A proline sits in a loop of our target, just ahead of three acidic residues in a row. The target is a bacterial 2-hydroxymuconate tautomerase, and the binder is an antibody Fv with a heavy and a light chain.

The target sequence: MPVIICECKVGIEASVKAELASEFTKAIREIILSPLDLISVVFHESTSENTYRSGEPTSETLLFCHIRDGRSDGAILSLAKKVSLIWSTSTGQPEDEVEVLVTQYPAKFVVRDGERLPEAPRV

The starting design: VH: QVQLVQSGAEVKKPGASVKVSCKAFGYTFTDYFIHWVRQAPGQGLEWVGWIMPGIGNTRYAQKFQGRVTMTRDTSISTAYMELSRLRSDDTAVYYCARQDPKKGQYLDSWGQGTMVTVSS VL: DIQMTQSPSSVSASVGDRVTIACQASQYISNKLNWYQQRPGKAPQLLIYKASTLQSGVPSRFSGSGSGTDFTLTINSLQPEDFATYYCQQGDFFPLTFGGGTKLEIK

Backbone model:
């Protein structure tokens, strides 16, 4: 953890996914100082009829950033804006079709290798 | 004012390569996609690919994979498209055009075009 | 790839006429349909984006409508300078794809 989950349309090439994963990882490391070995990126591709906005089918992308608490509001906003831009510049999808949400978790409720995670770096 | 200025016409033999340039004026070059679109004589428009100059990443239409390379030089606000192993059906006008990554996937400004002629 | 079918391939009309051009996508693209005008010997120019929004500087006689798969470009009160080829283009998914074009000829 952090984990970025991408709810997006099918048809993203494997090379583009690799580029997104690399750029998201760099952004998370630089903005919220997460250790590289804790960062995950997941793609959930779906067909066009599986996403709706205002009650109509849409190709919009929803990006969910799951992070530990302890970061400032400014760092969180910077991360969300950067994630939106990275998605757009790698896929060509414009940012007005991209929405980013950041959800925070107490570190004590995150387990990896059977152990609770330490508190996140403060930024 | 936004302007894209392309390099001059090229005449090439089959099997050669061509490199077309596109110089941007009047906006922040690194903030906008540059697309390449071609038009064979008397034909419609065909998308070749894009580059994002700020990062240098690219995406190509499958038809051109392995033959096209898009690059840029951010110090002179110039994008390039190189097409290799040319054949006669690559004869076309090649356009650069820009897209705002914060808006829709539409091309709001176009270069004047570069005629590339491939003949034996 | 999303196929764009444009009709008619050509149309002849008189100054002052109303002309409509149709464009159909092979799959749902919401409002992500753009229109370009290409005058002879010139680069294409953006007319309409997101189905119905006029680009800055485009005369109000141009309008776009549609959503989903079926779209229309309308030119009200045709002018001599409207002699051109018109292309639709979907902006939903790469590769970007264009309709085959509609050549508008003034009688």
């Amino acid at each position: 953890m952090p984990v970025i989950i991408c709810e997006c349309k099918v048809g993203i090439e494997a090379s583009v996914k690799a580029e997104l994963a690399s750029e998201f990882t760099k952004a998370i490391r630089e903005i919220i100082l997460s250790p590289l070995d804790l960062i995950s990126v997941v793609f959930h591709e779906s067909t066009s009829e599986n996403t709706y906005r205002s009650g109509e089918p849409t190709s919009e992308t929803l990006l969910f950033c799951h992070i530990r608490d302890g970061r400032s509001d400014g760092a969180i906003l910077s991360l969300a804006k950067k994630v939106s831009l990275i998605w757009s510049t790698s896929t060509g999808q414009p940012e007005d079709e991209v929405e980013v949400l950041v959800t925070q978790y107490p570190a004590k409720f995150v387990v990896r290798d059977g152990e609770r995670l330490p508190e996140a770096p403060r930024v | 004012q936004v302007q894209l200025v392309q390099s001059g016409a090229e005449v090439k033999k089959p099997g050669a390569s061509v490199k077309v340039s596109c110089k941007a004026f009047g906006y922040t070059f690194t903030d906008y996609f540059i697309h390449w679109v071609r038009q064979a004589p008397g034909q419609g428009l065909e998308w070749v690919g894009w580059i994002m100059p700020g990062i240098g990443n690219t995406r190509y239409a499958q038809k051109f994979q392995g033959r096209v390379t898009m690059t840029r030089d951010t110090s002179i606000s110039t994008a390039y498209m190189e097409l290799s192993r040319l054949r006669s059906d690559d004869t076309a006008v090649y356009y650069c055009a820009r897209q705002d990554p914060k808006k829709g996937q539409y091309l709001d400004s176009w270069g004047q075009g570069t005629m590339v002629t491939v003949s034996s | 790839d999303i196929q764009m079918t444009q009709s008619p391939s050509s149309v002849s009309a008189s100054v002052g006429d109303r002309v409509t051009i149709a464009c159909q996508a092979s799959q749902y693209i919401s409002n992500k349909l753009n229109w370009y005008q290409q005058r002879p010997g010139k680069a294409p120019q953006l007319l309409i984006y997101k189905a119905s929004t006029l680009q800055s500087g485009v005369p109000s006689r141009f309008s776009g409508s549609g959503s989903g798969t079926d779209f229309t470009l309308t030119i009200n009160s045709l002018q001599p300078e409207d002699f051109a080829t018109y292309y639709c283009q979907q902006g939903d998914f790469f590769p970007l794809t264009f309709g085959g074009g509609t050549k508008l000829e003034i009688k």

That proline is target P94, followed by E95, D96 and E97. Numbering runs sequentially along each chain, following no antibody scheme, and binder residues are always marked heavy or light. Every structure here, like every gain or loss, is a computational estimate rather than a measurement. Each mutant is made from, and compared with, the best design so far, which we call the parent sequence.

## Heavy R59→G and light F94→L

We remove an arginine from CDR-H2 and trade an aromatic ring in CDR-L3 for leucine. The starting design has no reliable placement on the target, so we cannot say what either residue touches. Would these mutations help or hurt the predicted interaction?

Result: They hurt. The mutant has no reliable placement either, so contacts cannot explain the drop.

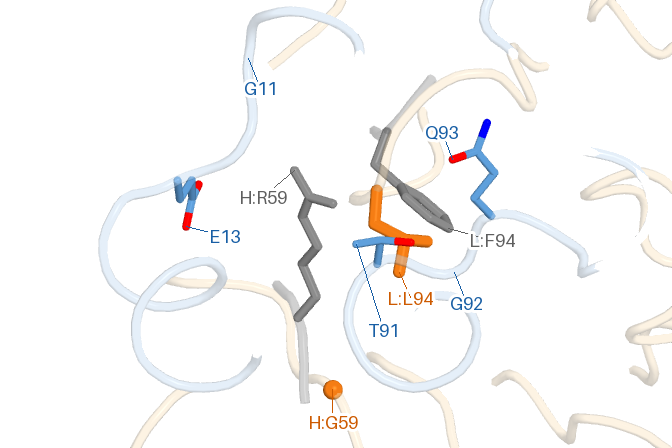
Light F94→L and heavy R59→G, with old side chains in gray, new ones in orange, and target G11, E13, T91, G92 and Q93 in blue. Dashes in these pictures mark polar contacts in a single prediction; the text follows the consensus of the predictions, so the two can differ.

## Heavy K102→Y and heavy G104→Y

Two tyrosines enter CDR-H3, replacing a lysine and a glycine whose contacts are unknown. Would swapping the parent sequence for this mutant improve our design?

Result: No, it is a predicted setback. Bulky rings may restrict the loop's shape, but without a trustworthy structure that is a guess. We keep the starting design.

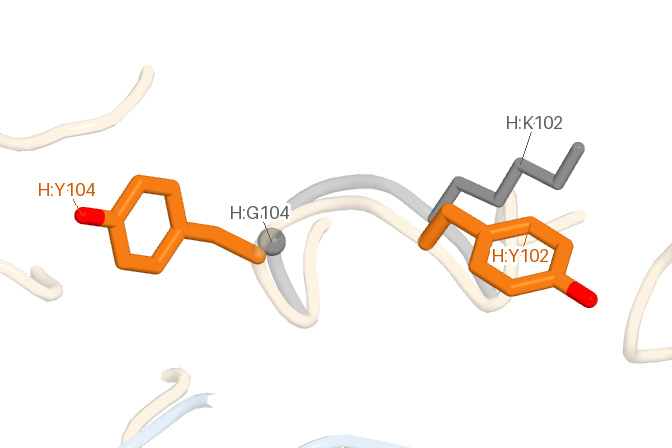
Heavy K102→Y and G104→Y, with the old binder laid onto the new pose and no target residue near enough to draw.

## Heavy P101→V and light S30→E

A CDR-H3 proline becomes valine, and a CDR-L1 serine becomes glutamate. Again we have no earlier contacts to consult. Does this pair disrupt association with the target?

Result: No, predicted association is greatly promoted, and this becomes the parent sequence. The binder now takes a definite position. Heavy V101 makes a backbone-to-backbone hydrogen bond with target E95, while light E30 rests against target T58 and hydrogen-bonds to it and to the backbone of S59. Valine may relax CDR-H3, and glutamate reaches farther than serine, but this mutant cannot divide the credit.

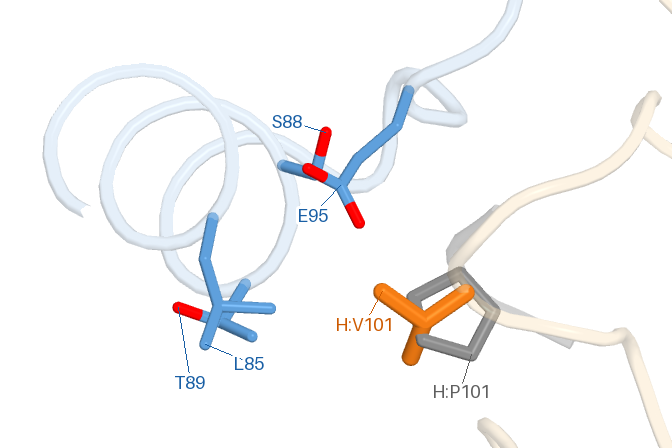
Heavy P101→V beside target L85, S88, T89 and E95.

## Light K32→F

Light K32, in CDR-L1, hydrogen-bonds to target S59 and lies against E97, forming a salt bridge with it. True or false: phenylalanine here strengthens predicted binding?

Result: False; modelled binding gets much weaker, and the placement becomes uncertain. Phenylalanine offers neither a charge nor a hydrogen-bond donor, which this polar, acidic patch probably needs.

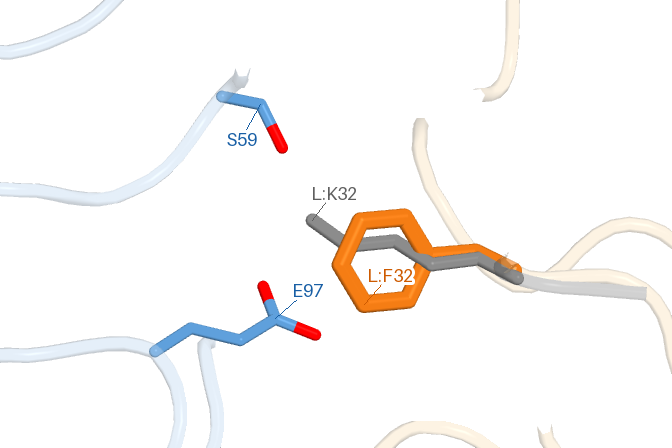
Light K32→F, laid onto the parent's pose, with target S59 and E97.

## Heavy F33→Y

Heavy F33, in CDR-H1, sits against target T89 and G92, where a helix gives way to the loop. Tyrosine adds only a hydroxyl. Does this mutant show enhanced affinity over the parent sequence?

Result: No, predicted affinity is sharply diminished. Heavy Y33 still meets target G92 and gains a hydrogen bond to the S88 backbone. However, it stops packing against T89, and heavy Q99 loses its hydrogen bond to the target G92 backbone. Accommodating the hydroxyl seems to cost more than the new bond repays.

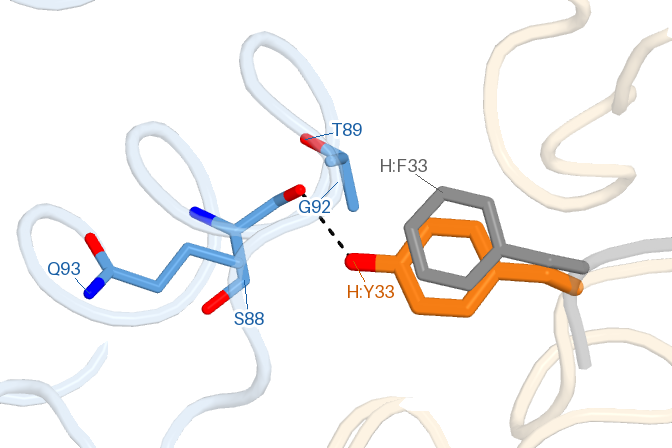
Heavy F33→Y with target S88, T89, G92 and Q93.

## Heavy N57→W and heavy V101→K

Heavy N57, in CDR-H2, hydrogen-bonds to the backbone of target T89, and heavy V101 pairs its backbone with that of target E95. Would tryptophan and lysine help or hurt?

Result: They hurt the predicted interaction badly, leaving no dependable pose. Either larger side chain could crowd the end of the target helix, and we cannot tell which is responsible.

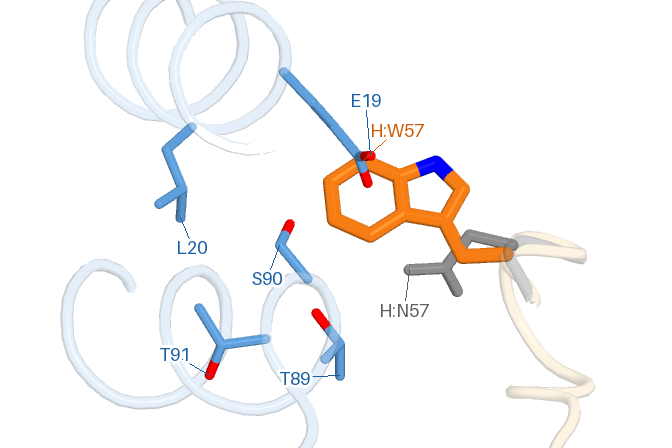
Heavy N57→W, laid onto the parent's pose, with target E19, L20, T89, S90 and T91.

## Heavy V101→Y and heavy K102→D

These CDR-H3 neighbours bond, main chain to main chain, with target E95 and D96 respectively. Would trading the parent sequence for this mutant be an improvement?

Result: No, the computed setback is large, and the binder no longer settles convincingly. Aspartate may be repelled by the acidic loop, or tyrosine may be too big. Even backbone bonds depend on side chains that let the backbones approach.

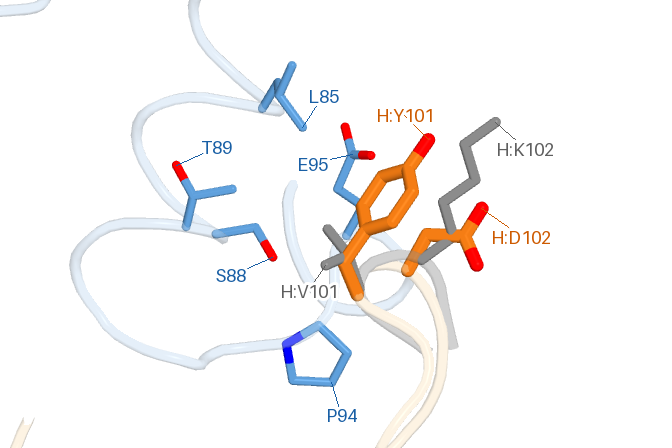
Heavy V101→Y and K102→D with target L85, S88, T89, P94 and E95.

## Heavy F33→E and heavy Q99→E

The heavy F33 ring covers target T89 and G92, and heavy Q99, in CDR-H3, hydrogen-bonds to the backbone of that same glycine. Do two glutamates disrupt association?

Result: Yes, modelled association is severely disrupted, with no credible structure to inspect. Together the mutations remove a ring and an amide donor and bring negative charge toward an acidic site. Any of these could contribute.

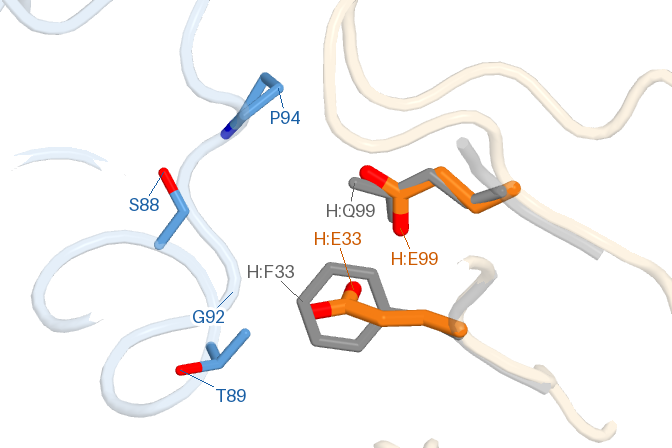
Heavy F33→E and Q99→E, laid onto the parent's pose, with target S88, T89, G92 and P94.

## Heavy K103→R and heavy Q105→I

Farther along CDR-H3, heavy K103 only grazes target P94 and D96, while heavy Q105 leans on P94. True or false: these mutations strengthen binding?

Result: True, predicted binding improves, and both join the parent sequence. Heavy R103 keeps the same glancing contact, and heavy I105 packs against target P94. Elsewhere, light D92 gains a salt bridge with target K9. Isoleucine plausibly suits proline's nonpolar ring better than glutamine does, though neither mutation is tested alone.

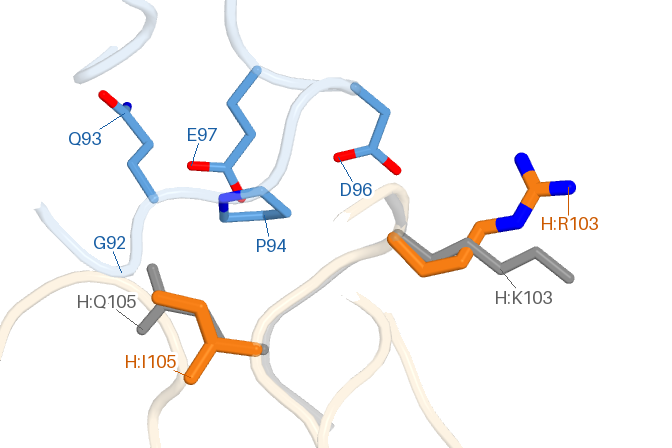
Heavy Q105→I and K103→R with target G92, Q93, P94, D96 and E97.

## Heavy V101→P and light K32→R

Proline returns where heavy V101 bonds to the target E95 backbone, and arginine replaces the lysine that engages target S59 and E97. Is affinity enhanced over the parent sequence?

Result: No, computed affinity is greatly diminished. Light R32 keeps the lysine's contacts, and heavy P101 keeps the bond to target E95 while its backbone gains one to S88. Yet heavy W50 comes away from target T91, and heavy Q99 loses its bond to target G92. These indirect losses may explain the fall, but we cannot assign them to one mutation from this pair.

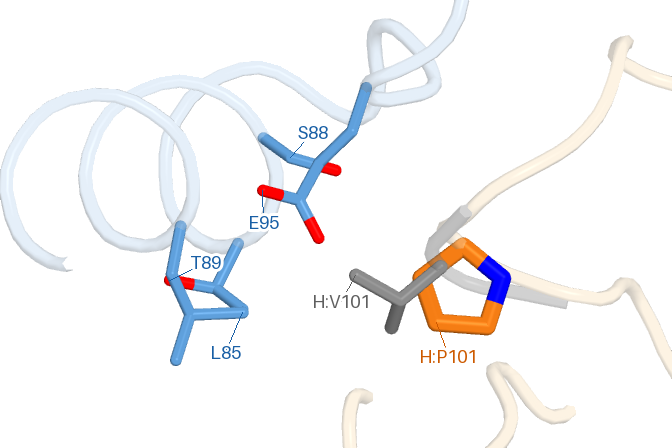
Heavy V101→P with target L85, S88, T89 and E95.

## Heavy F33→N and light Y28→V

Two rings give way to smaller side chains: heavy F33, against target T89 and G92, and light Y28 of CDR-L1, against target P57. Would that help or hurt?

Result: It is predicted to hurt a great deal, and the binder's position becomes unclear. Losing broad packing surfaces is a likely cause, though each mutation's share is unknown.

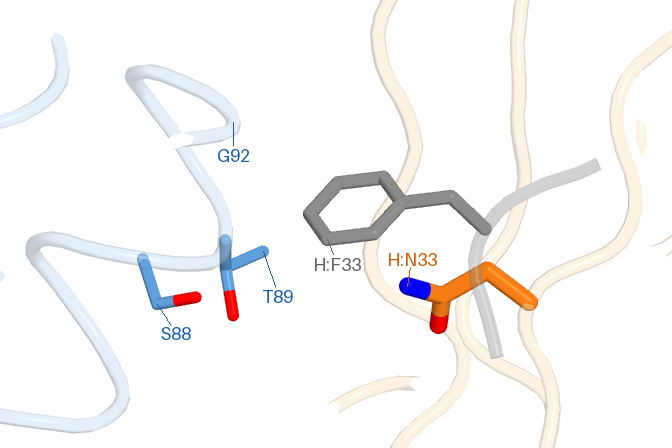
Heavy F33→N with target S88, T89 and G92.

## Heavy F33→W and light G91→I

Now both side chains grow. Heavy F33 rests on target T89 and G92, while light G91, in CDR-L3, just brushes target E97. Would this mutant serve us better than the parent sequence?

Result: No, it is a large predicted setback, again without a reliable pose. Tryptophan may overfill a space that fits phenylalanine, or isoleucine may not fit where glycine does.

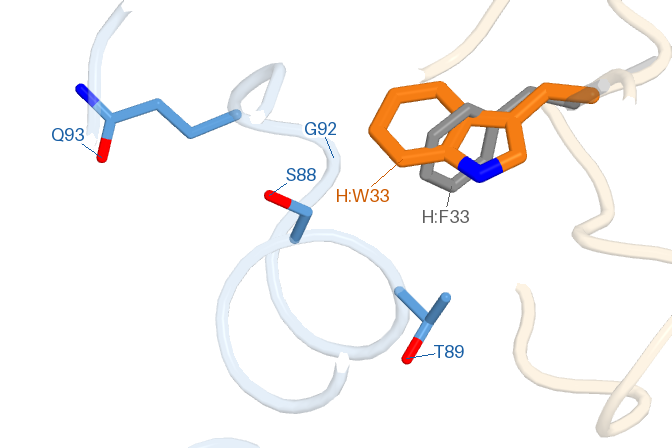
Heavy F33→W, laid onto the parent's pose, with target S88, T89, G92 and Q93.

## Heavy V101→P alone

This time only the valine changes, the one whose backbone pairs with target E95. Does proline by itself disrupt association?

Result: Yes, predicted association is strongly disrupted. The heavy P101 backbone bonds to target E95 and S88, but heavy N57 no longer packs against target E19, and heavy Q99 again loses target G92. Proline's rigid ring probably shifts the loop at its neighbours' expense. This suggests that valine contributes to the earlier gain it shares with light E30.

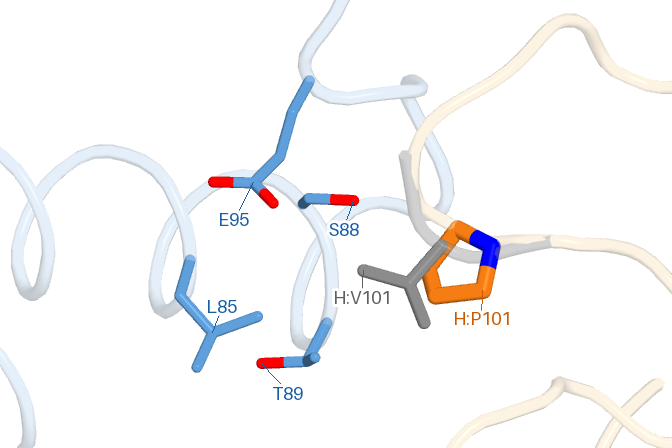
Heavy V101→P near target L85, S88, T89 and E95.

## Heavy I55→N

Heavy I55, in CDR-H2, makes only faint contact with target E19 and T89. True or false: asparagine here strengthens binding?

Result: True, modelled binding improves, and we carry the mutation forward. Heavy N55 hydrogen-bonds to target T89. An amide apparently suits these polar neighbours better than a loosely placed hydrocarbon, and this single mutation can take the credit.

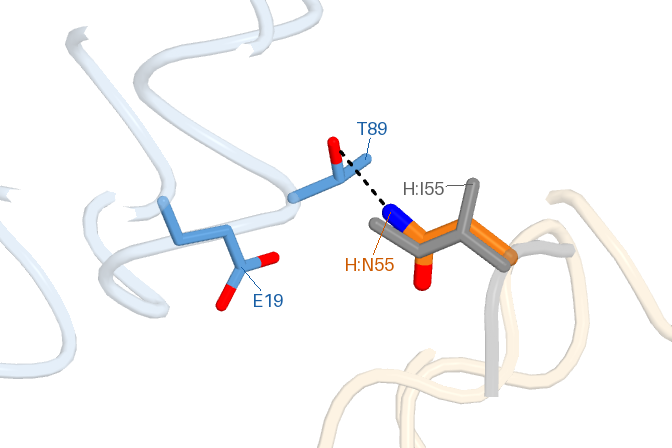
Heavy I55→N with target E19 and T89.

## Heavy V101→P alongside heavy N55

In the updated parent sequence, heavy V101 packs against target T89 as well as bonding to the E95 backbone. Does proline give enhanced affinity in this setting?

Result: No, expected affinity is diminished, though less steeply than before. Heavy P101 bonds to target S88 and E95 but gives up the T89 packing. Once more the bond from heavy Q99 to target G92 disappears, which makes it a likely part of proline's cost.

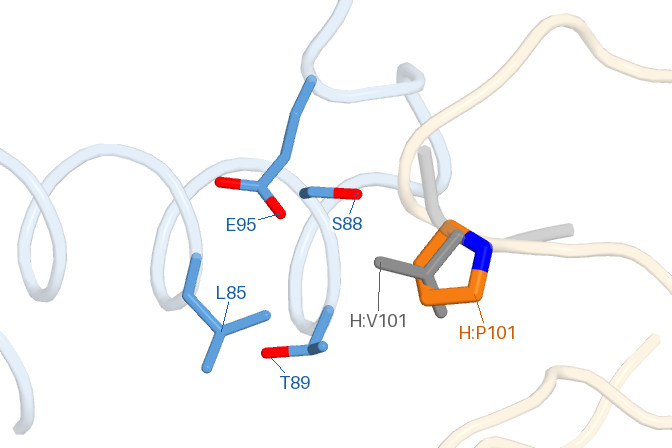
Heavy V101→P among target L85, S88, T89 and E95.

## What does this target want?

The best design carries heavy I55→N, P101→V, K103→R and Q105→I, together with light S30→E. It is predicted to bind far better than the start, with a confidently modelled interface.

Its sequence: VH: QVQLVQSGAEVKKPGASVKVSCKAFGYTFTDYFIHWVRQAPGQGLEWVGWIMPGNGNTRYAQKFQGRVTMTRDTSISTAYMELSRLRSDDTAVYYCARQDVKRGIYLDSWGQGTMVTVSS VL: DIQMTQSPSSVSASVGDRVTIACQASQYIENKLNWYQQRPGKAPQLLIYKASTLQSGVPSRFSGSGSGTDFTLTINSLQPEDFATYYCQQGDFFPLTFGGGTKLEIK

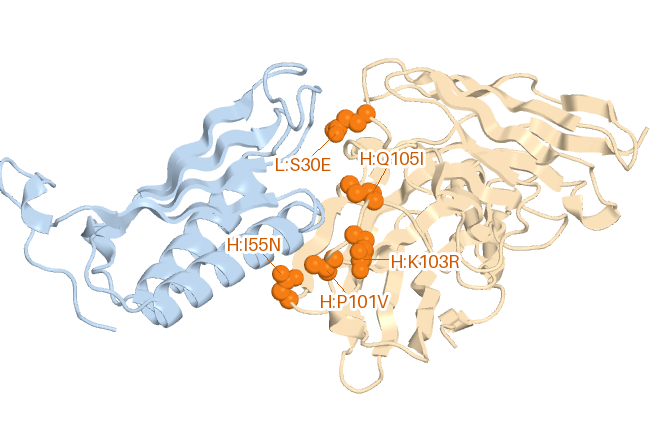
The whole final complex, with the target in pale blue, the binder in pale orange, and side chains that differ from the start as orange spheres.

Around target T89 to G92, the predictions favor close nonpolar packing from heavy F33, W50 and M52, bordered by hydrogen-bonding amides at heavy N55, N57 and Q99. Along target P94 to D96, they favor valine at heavy 101, backbone bonds from heavy V101 and K102, and perhaps a nonpolar partner for the proline, such as heavy I105.

On the light chain, the favored design matches charges: light K32 with target E97, light K50 with target D96, and light D92 with target K9. Light E30 hydrogen-bonds to target T58 and S59. Aromatic rings complete the surface, with light Y28 on target P57, light F93 on target K9 to G11, and light F94 on target G92.

The predictions argue against proline at heavy 101, phenylalanine at light 32, and replacing heavy F33, even with tyrosine. More tentatively, since the evidence comes from paired mutations, they disfavor bulk at heavy 57 and 101 and added negative charge near the acidic loop. Here they favor a new hydrogen bond when the surrounding contacts survive it.